Substitutions in an antibody Fv against a DUF86 domain-containing protein

Target, a DUF86 domain-containing protein from Methanobacteriaceae: MREITSHGKDEFLDNPHLLAAAKYELIVAIEAAISICNHINAKIGGKTPETYSDCFLLLVHNKIIRHDLGDRLADMARFRNLLVHVYSKVDDERVYQIIMQNFSDLEELTKEVGLY

Starting Fv: VH: QVQLVQSGAEVKKPGSSVKVSCKASGGTFRNHNFSWVRQAPGQGLEWMGWIMTYYGMANYAQKFQGRVIITADESSNTAYMELNSLKSEDTAVYYCAKPRSASDDDSSYSSSGALVIWGQGTMVTVSS VL: DIVLTQTPLSLPVSLGDQASISCRSSQSVVDLYGYNSLHWYLQKPGQSPKLLIYKVSNRASGVPDRFSGSGSGTDFTLKISRVEAEDLGVYFCSQTDVLDRITFGAGTKLELK

Modelled complex:
Amino acid sequence: MREITSHGKDEFLDNPHLLAAAKYELIVAIEAAISICNHINAKIGGKTPETYSDCFLLLVHNKIIRHDLGDRLADMARFRNLLVHVYSKVDDERVYQIIMQNFSDLEELTKEVGLY
Amino acid sequence: QVQLVQSGAEVKKPGSSVKVSCKASGGTFRNHNFSWVRQAPGQGLEWMGWIMTYYGMANYAQKFQGRVIITADESSNTAYMELNSLKSEDTAVYYCAKPRSASDDDSSYSSSGALVIWGQGTMVTVSS
Amino acid sequence: DIVLTQTPLSLPVSLGDQASISCRSSQSVVDLYGYNSLHWYLQKPGQSPKLLIYKVSNRASGVPDRFSGSGSGTDFTLKISRVEAEDLGVYFCSQTDVLDRITFGAGTKLELK
């Protein structure tokens, strides 16, 4: 992620290898966050999430993370589904914007669940 | 409580376009995801597409791909559905609707995409 | 694409009757976690649809317990234990896939005999 985000927007959008690497790295990062979420929900013994996005909403319901973070992470999980299932239809401008916006959401998750 | 208020009825000629608005009020617009659903007179419900407002990304039903554009304007708390190249078969009531978000209700979290909140509907009539 | 087939399309009843509406899916509606993303809506005349049941059997807020949902895989049922006048209207089943795309059944009209 950091190496990819060190490039300017125009350089990023003009390099198909950089774009593919960024999409892959986003999928891996989002899946790691979902795995953390599933682990916590299993540990607390509550309701089982029904979608990847519902996993984060369960953390909100159980007061583990804030409402606004939960909604953002749920949308990130929905975005991961788009990347996995309709990769060629995802707007590359949006991928760049998501890289710039979502790094902090993943950091916020780790802080709120007590991970480093 | 979030409410969805839609723009008024429209009469259109074949070949023209329509843009229906859906304003969210009584809550925050942040992280709202909207679906658009239509219903021809005497017919059932037909999903057209949805938008993820946080990312500004839409996904469309295959039937409407290429004719529908779904957008959102966070500054006005408004989602839009534009349908192009109108035909008489597009005569319908158009609804916006949304699933539950964490900001709406944290006592019951999971809707699994079920549409909890619906606008009042907008009648679009396409006639020569 | 998933097709949802509702039967019957019209269900005449008397008030106080038990009513049963079927929704059959052309494919399994089980999500990646093994849960059914099958929902039920009621549309009363002149009104927007209203969510009744989500995820097969969970009643939405404010929905009376005379409504119940059941089923799995491809076969789902909505039951009304004692029909009241406010229950009249058109019932739709729907499913939501992993991309949040929605399919509706054709509807079942619950009406007085």
């Amino acid at each position: 992620m950091r190496e990819i985000t060190s490039h300017g927007k125009d350089e990023f959008l003009d390099n198909p290898h950089l774009l593919a690497a960024a999409k892959y790295e986003l999928i891996v990062a989002i899946e790691a966050a979902i795995s953390i979420c599933n682990h916590i929900n299993a540990k607390i013994g509550g309701k089982t999430p029904e979608t990847y996005s519902d996993c984060f909403l369960l953390l909100v319901h159980n007061k583990i993370i804030r409402h606004d973070l939960g909604d953002r992470l749920a949308d990130m999980a929905r975005f991961r589904n788009l990347l996995v299932h309709v990769y060629s239809k995802v707007d590359d401008e949006r991928v760049y914007q998501i890289i710039m916006q979502n790094f902090s959401d993943l950091e916020e998750l780790t802080k709120e669940v007590g991970l480093y | 409580q979030v409410q969805l208020v839609q723009s008024g009825a429209e009469v259109k000629k074949p070949g023209s376009s329509v843009k229906v608005s859906c304003k969210a009020s009584g809550g925050t617009f942040r992280n709202h995801n909207f679906s658009w659903v239509r219903q021809a007179p005497g017919q059932g419900l037909e999903w057209m597409g949805w938008i993820m407002t946080y990312y500004g990304m839409a996904n469309y039903a295959q039937k409407f791909q290429g004719r529908v554009i779904i957008t959102a304007d966070e500054s006005s708390n408004t989602a839009y559905m534009e349908l192009n190249s109108l035909k008489s078969e597009d005569t319908a009531v158009y609804y916006c609707a949304k699933p539950r978000s964490a900001s709406d209700d944290d006592s019951s979290y999971s809707s699994s995409g079920a549409l909890v909140i619906w606008g009042q509907g907008t009648m679009v009539t396409v006639s020569s | 694409d998933i097709v949802l087939t509702q039967t019957p399309l019209s269900l005449p009843v008397s008030l106080g009757d038990q009513a049963s509406i079927s929704c059959r899916s052309s494919q399994s509606v089980v999500d990646l976690y093994g849960y059914n993303s099958l929902h039920w809506y009621l549309q009363k005349p002149g009104q927007s649809p209203k969510l009744l049941i989500y995820k097969v059997s969970n009643r939405a807020s404010g929905v009376p317990d005379r409504f119940s949902g059941s089923g799995s895989g491809t076969d789902f049922t909505l039951k009304i234990s004692r029909v009241e006048a406010e229950d009249l209207g058109v019932y739709f089943c729907s499913q939501t896939d992993v991309l949040d795309r929605i399919t509706f059944g054709a509807g079942t009209k619950l009406e007085l005999k």

The site is mostly helical. CDR-H2 covers a hydrophobic patch at target Met76, Phe79 and Ile98, CDR-H3 reaches target Asp54 and Asp71, and VL meets target Glu50 and His85. Antibody residues are marked VH or VL, and unmarked residues are the target's. Numbering is sequential along each chain. All structures and binding effects are model predictions, and experiments might show otherwise.

Mutant 1. The variant with VH Asn31Leu, Gly56Arg and Met57Ile and VL Gly34Tyr is predicted to bind better. VH Leu31 settles against Asp68 and Asp71, which asparagine only grazes, and VH Ile57 adds Ile98 to its neighbours. The other two new side chains make marginal contact, so closer packing is the likely explanation. This becomes the working design.

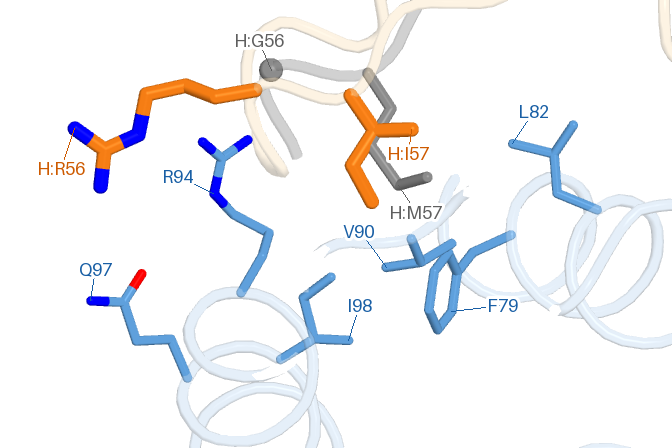
VH Met57Ile and Gly56Arg near Phe79, Arg94 and Ile98, with old side chains gray, new ones orange and target residues blue. Each close-up shows one of several predicted models, with close polar atoms joined by dashes; a bond that most other predictions lack is treated as absent in the text.

Mutant 2. VH Asn33Arg, Tyr55Leu and Asp105Ser improve predicted binding. VH Leu55 keeps tyrosine's packing partners and rests against Asn102 instead of hydrogen bonding to it, suggesting that a smaller aliphatic group suits the patch. VH Arg33 gives up a hydrogen bond to Asp75 and lies along Arg78 despite their like charges, while VH Ser105 stays peripheral. All three are carried forward.

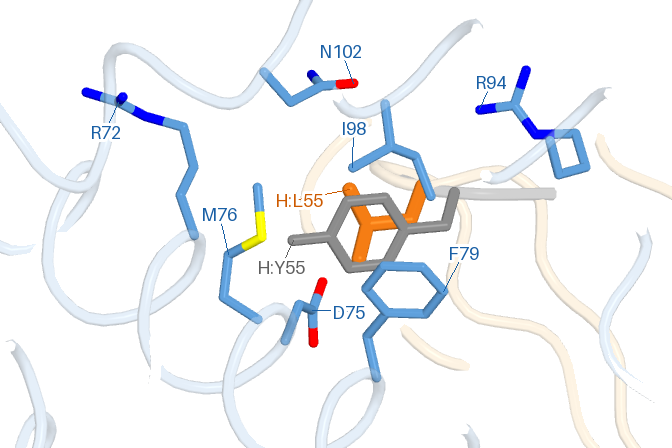
VH Tyr55Leu among Met76, Phe79, Ile98 and Asn102.

Mutant 3. With VH Arg33Tyr, Leu55Tyr and Ile57Ser applied, modelled binding is greatly reduced. VH Tyr55 loses Phe79, and the small, polar VH Ser57 cannot reproduce isoleucine's packing against Phe79 and Ile98. Poorer coverage of the patch probably contributes. The mutant is discarded.

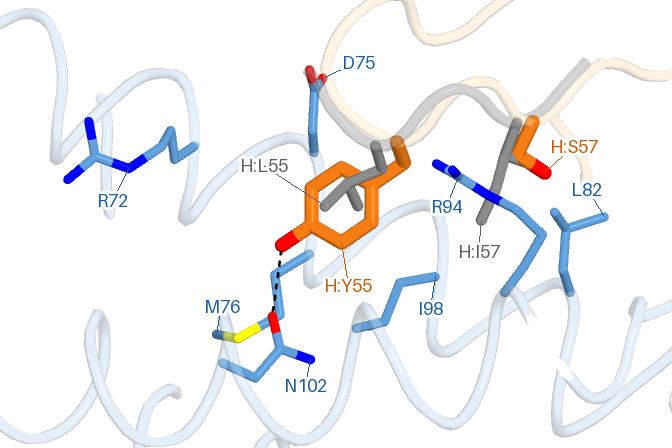
VH Leu55Tyr and Ile57Ser near Met76, Leu82 and Ile98.

Mutant 4. The VH Leu55Tyr, Arg56Gly and Ile57Met variant is expected to bind worse. VH Tyr55 again lacks Phe79, VH Gly56 only brushes Arg94, and VH Met57 exchanges Ile98 for Leu82 and Arg94. Shape thus seems to matter alongside hydrophobicity. The working design stands.

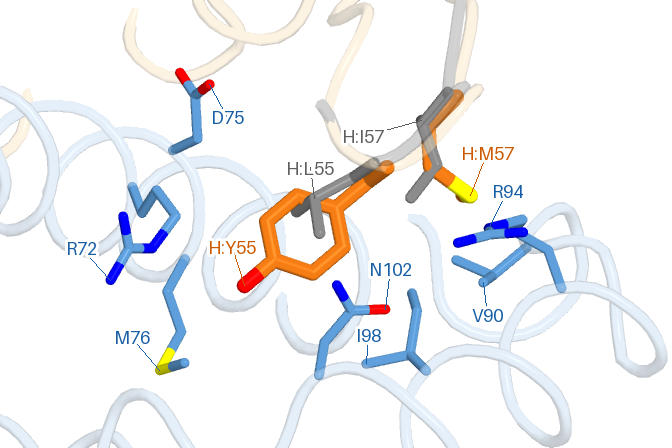
VH Leu55Tyr and Ile57Met near Met76, Arg94 and Ile98.

Mutant 5. VH Leu31Pro, Arg33Tyr, Asn59Pro and Ser112Arg make predicted binding far worse. Asp68 loses both its packing with VH position 31 and its salt bridge to VH Arg30. VH Arg112 rests on Thr51 in place of serine's hydrogen bond to Asp54, and the prolines may also strain the backbone. None is retained.

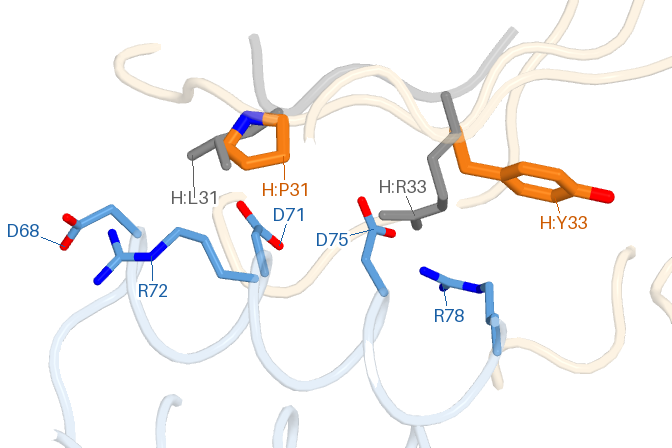
VH Leu31Pro and Arg33Tyr beside Asp68, Asp71 and Arg78.

Mutant 6. With VH Leu31Asn, VH Ala102Leu and VL Val98Ile applied, computed binding is reduced. VH Asn31 only skims the target, the VH Arg30 salt bridge disappears, and VL Ile98 lacks the backbone hydrogen bond to Asn81. New packing of VH Leu102 against Leu57 apparently fails to compensate, and the mutant is dropped.

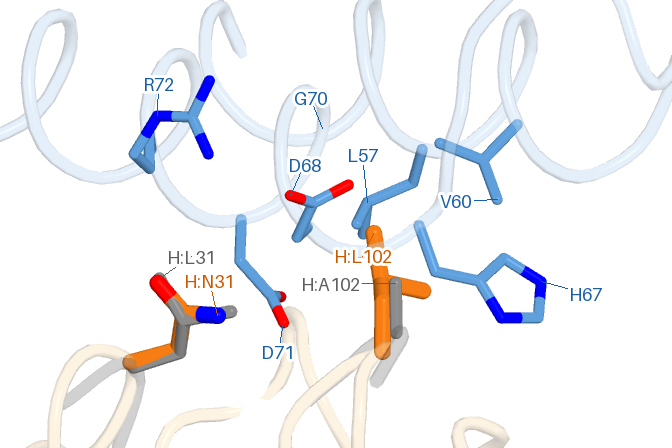
VH Ala102Leu and Leu31Asn near Leu57, Val60, Asp68 and Asp71.

Mutant 7. The VH Arg56Tyr and Asp106Gly variant is predicted to bind about equally. VH Tyr56 removes a like charge beside Arg94 but also loses packing there, effects that may cancel. VH Gly106 still hydrogen bonds to His67, through its backbone. The working design is unchanged.

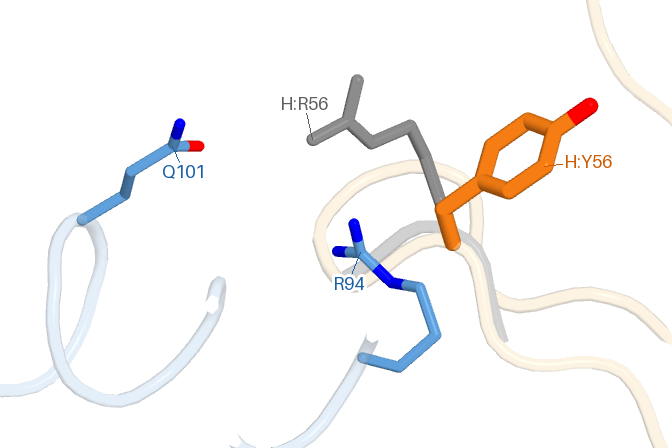
VH Arg56Tyr beside Arg94 and Gln101.

Mutant 8. VH Arg30Tyr and Leu31Lys weaken modelled binding. Neither new residue holds a stable contact, so the salt bridge to Asp68 and the packing against Asp68 and Asp71 are lost. A positive charge near these acids is apparently insufficient by itself. Both substitutions are rejected.

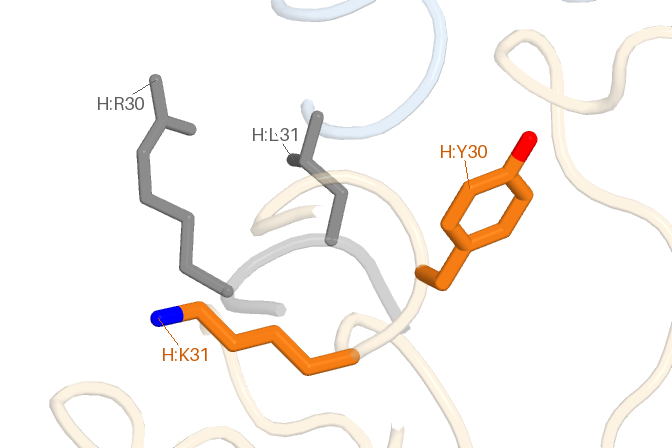
VH Leu31Lys and Arg30Tyr, with the earlier Fv superposed on the new pose and no target residue near enough to draw.

Mutant 9. With VH Ser105Asp and Tyr109Leu applied, predicted binding is roughly maintained. VH Leu109 lies against Leu57, Leu58 and His61, whereas tyrosine meets Lys47 and Leu58, so aliphatic packing seems an adequate replacement. VH Asp105 has no lasting contact. Neither is adopted.

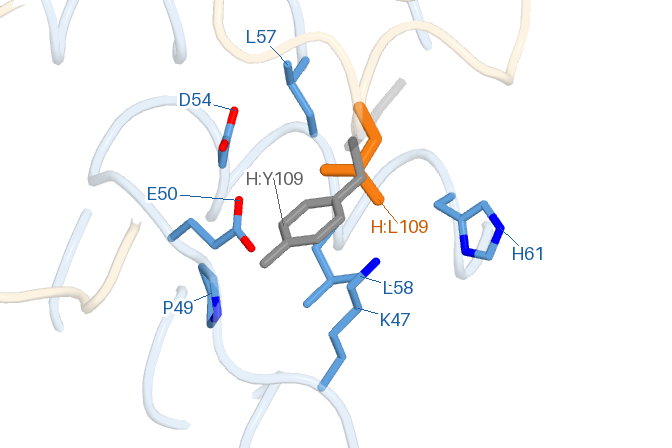
VH Tyr109Leu among Lys47, Leu57, Leu58 and His61.

Mutant 10. The variant with VH Arg30Tyr, Leu55Asp and Ile57Trp and VL Lys55Tyr is expected to bind far worse. It cannot be placed reliably on the target, so its contacts are unknown. Plausible causes include a carboxylate facing the hydrophobic patch and the removal of salt bridges from VH Arg30 to Asp68 and from VL Lys55 to Glu50 and Asp54. It is discarded.

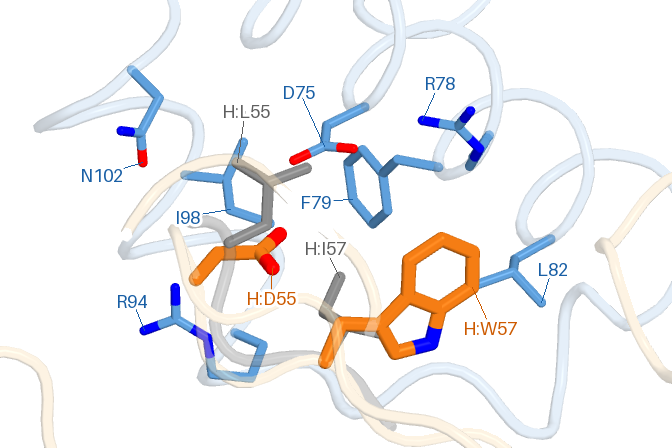
VH Leu55Asp and Ile57Trp, superposed on the earlier pose, near Phe79, Leu82 and Ile98.

Mutant 11. VH Arg33Asn, Tyr54Phe and Ser108Gly with VL Val98Ile lower computed affinity. VH Phe54 keeps the ring's packing but, lacking a hydroxyl, loses hydrogen bonds to Asn102 and Asp105. VH Asn33 regains Asp75, while the VL Asp100 salt bridge to Arg78 breaks. The polar losses may outweigh the gain, and the working design stands.

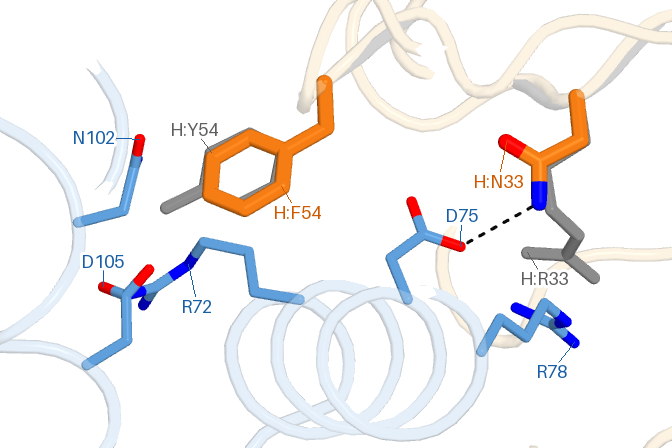
VH Tyr54Phe and Arg33Asn near Asp75, Arg78, Asn102 and Asp105.

Mutant 12. With VH Tyr54Trp, Ile57Leu and Tyr109Arg applied, modelled binding is reduced. VH Trp54 packs broadly but lacks tyrosine's hydrogen bonds, VH Leu57 misses Ile98, and VH Arg109 replaces packing with a positive charge beside Lys47. Any of these could contribute, and none is kept.

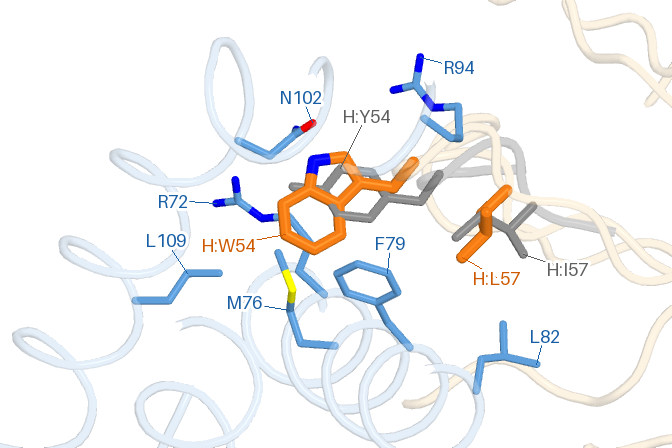
VH Tyr54Trp and Ile57Leu near Arg72, Met76, Phe79 and Leu82.

Mutant 13. The variant with VH Arg33Asn, VL Tyr33Ala and VL Leu99Met is predicted to bind about equally. VH Asn33 hydrogen bonds to Asp75, and VL Met99 trades Asn81 and Leu82 for Val86. Packing against Tyr52 and the VL Asp100 salt bridge are lost, suggesting that these, like VH Arg33, are dispensable in this combination. The working design is retained.

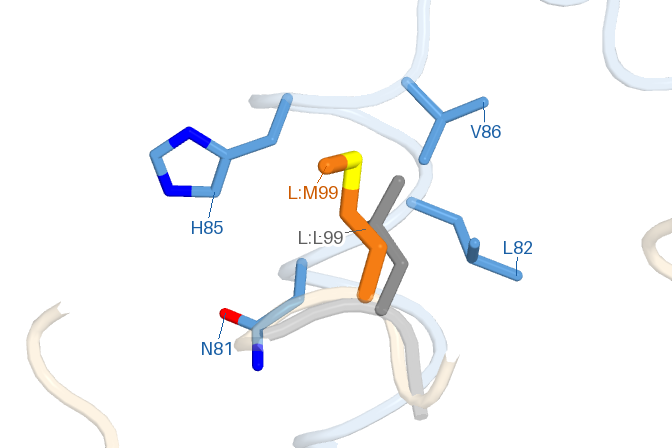
VL Leu99Met beside Asn81, Leu82, His85 and Val86.

Mutant 14. VH Leu55Phe, Tyr109Phe and Ser112Gly worsen predicted binding. VH Phe55 preserves the packing but loses the backbone hydrogen bond to Arg94. VH Phe109 disengages from Lys47 and Leu58, and VH Gly112 from Asp54. The cost may be shared, and the mutant is dropped.

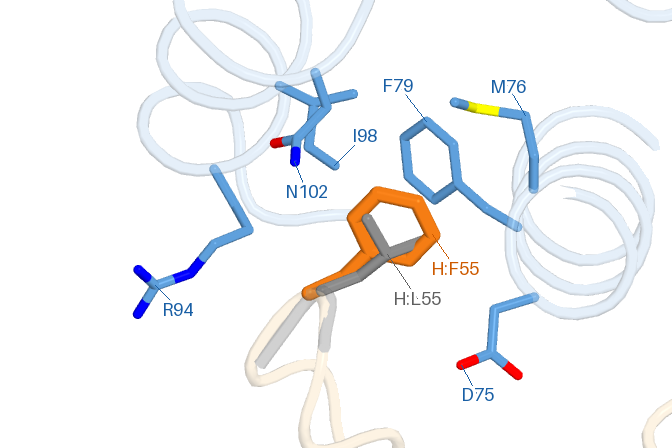
VH Leu55Phe among Met76, Phe79, Arg94 and Ile98.

Mutant 15. With VH His32Tyr and VL Val29Pro applied, computed binding is enhanced. Neither position has a stable target contact before or after, so their own contacts do not explain the result. Hydrogen bonds appear from the VH Asp106 backbone to His61 and from VH Tyr109 to Lys47, possibly through altered loop positioning. Both substitutions enter the working design.

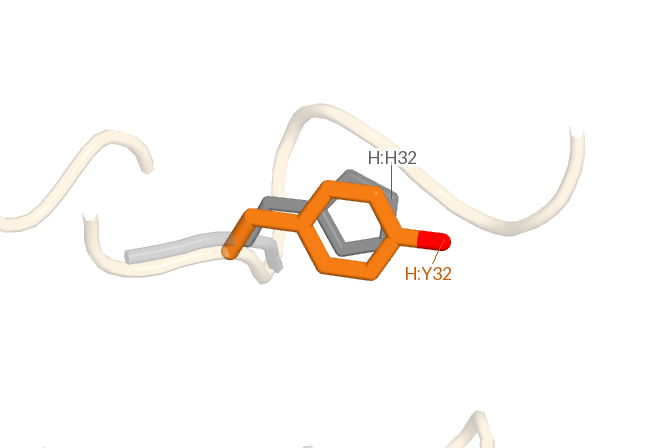
VH His32Tyr, with no target residue near enough to draw.

Mutant 16. The VH Arg56Lys and VL Tyr34Phe variant is expected to bind about equally. VH Lys56 preserves packing against Arg94, while VL Phe34 loses a seemingly minor contact with Thr51. Neither is adopted.

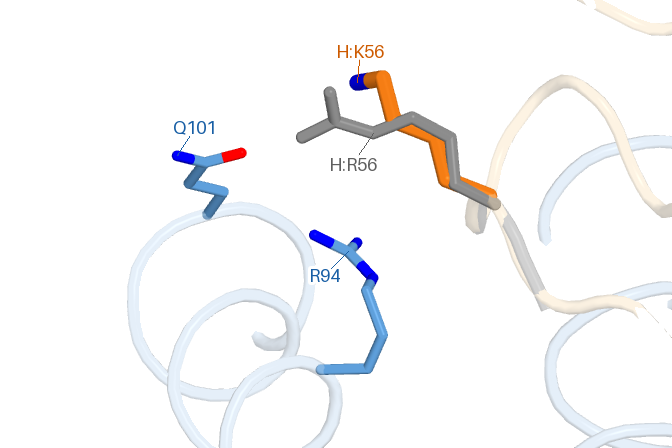
VH Arg56Lys beside Arg94 and Gln101.

Mutant 15 is the best design overall, with a confidently modelled interface and far better predicted binding than the start. It carries VH Asn31Leu, His32Tyr, Asn33Arg, Tyr55Leu, Gly56Arg, Met57Ile and Asp105Ser, plus VL Val29Pro and Gly34Tyr.

Final Fv: VH: QVQLVQSGAEVKKPGSSVKVSCKASGGTFRLYRFSWVRQAPGQGLEWMGWIMTYLRIANYAQKFQGRVIITADESSNTAYMELNSLKSEDTAVYYCAKPRSASDSDSSYSSSGALVIWGQGTMVTVSS VL: DIVLTQTPLSLPVSLGDQASISCRSSQSPVDLYYYNSLHWYLQKPGQSPKLLIYKVSNRASGVPDRFSGSGSGTDFTLKISRVEAEDLGVYFCSQTDVLDRITFGAGTKLELK

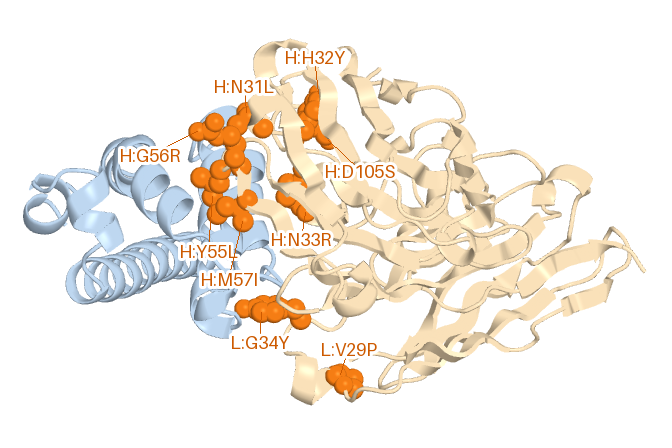
The final complex, with the target pale blue, the Fv pale orange and side chains that differ from the start as orange spheres.

Every mutant combines substitutions, so preferences at single positions are inferred. The predictions favor aliphatic VH Leu55 and VH Ile57 on the Met76, Phe79 and Ile98 patch, next to VH Tyr54, whose hydroxyl can bond to Asn102 and Asp105. They also favor VH Leu31 packed against Asp68 and Asp71, and partners for the target's acids: positive VH Arg30 for Asp68, positive VL Lys55 for Glu50 and Asp54, and the VH Ser112 hydroxyl for Asp54. VH Tyr32 and VL Pro29 appear to help indirectly when introduced together. VH position 56 accepts arginine, lysine or tyrosine, and VH position 109 accepts tyrosine or leucine. The predictions disfavor combinations that put an aromatic or acidic residue at VH position 55, replace VH Ile57 or VH Leu31, remove the VH Tyr54 hydroxyl, or place arginine beside Lys47.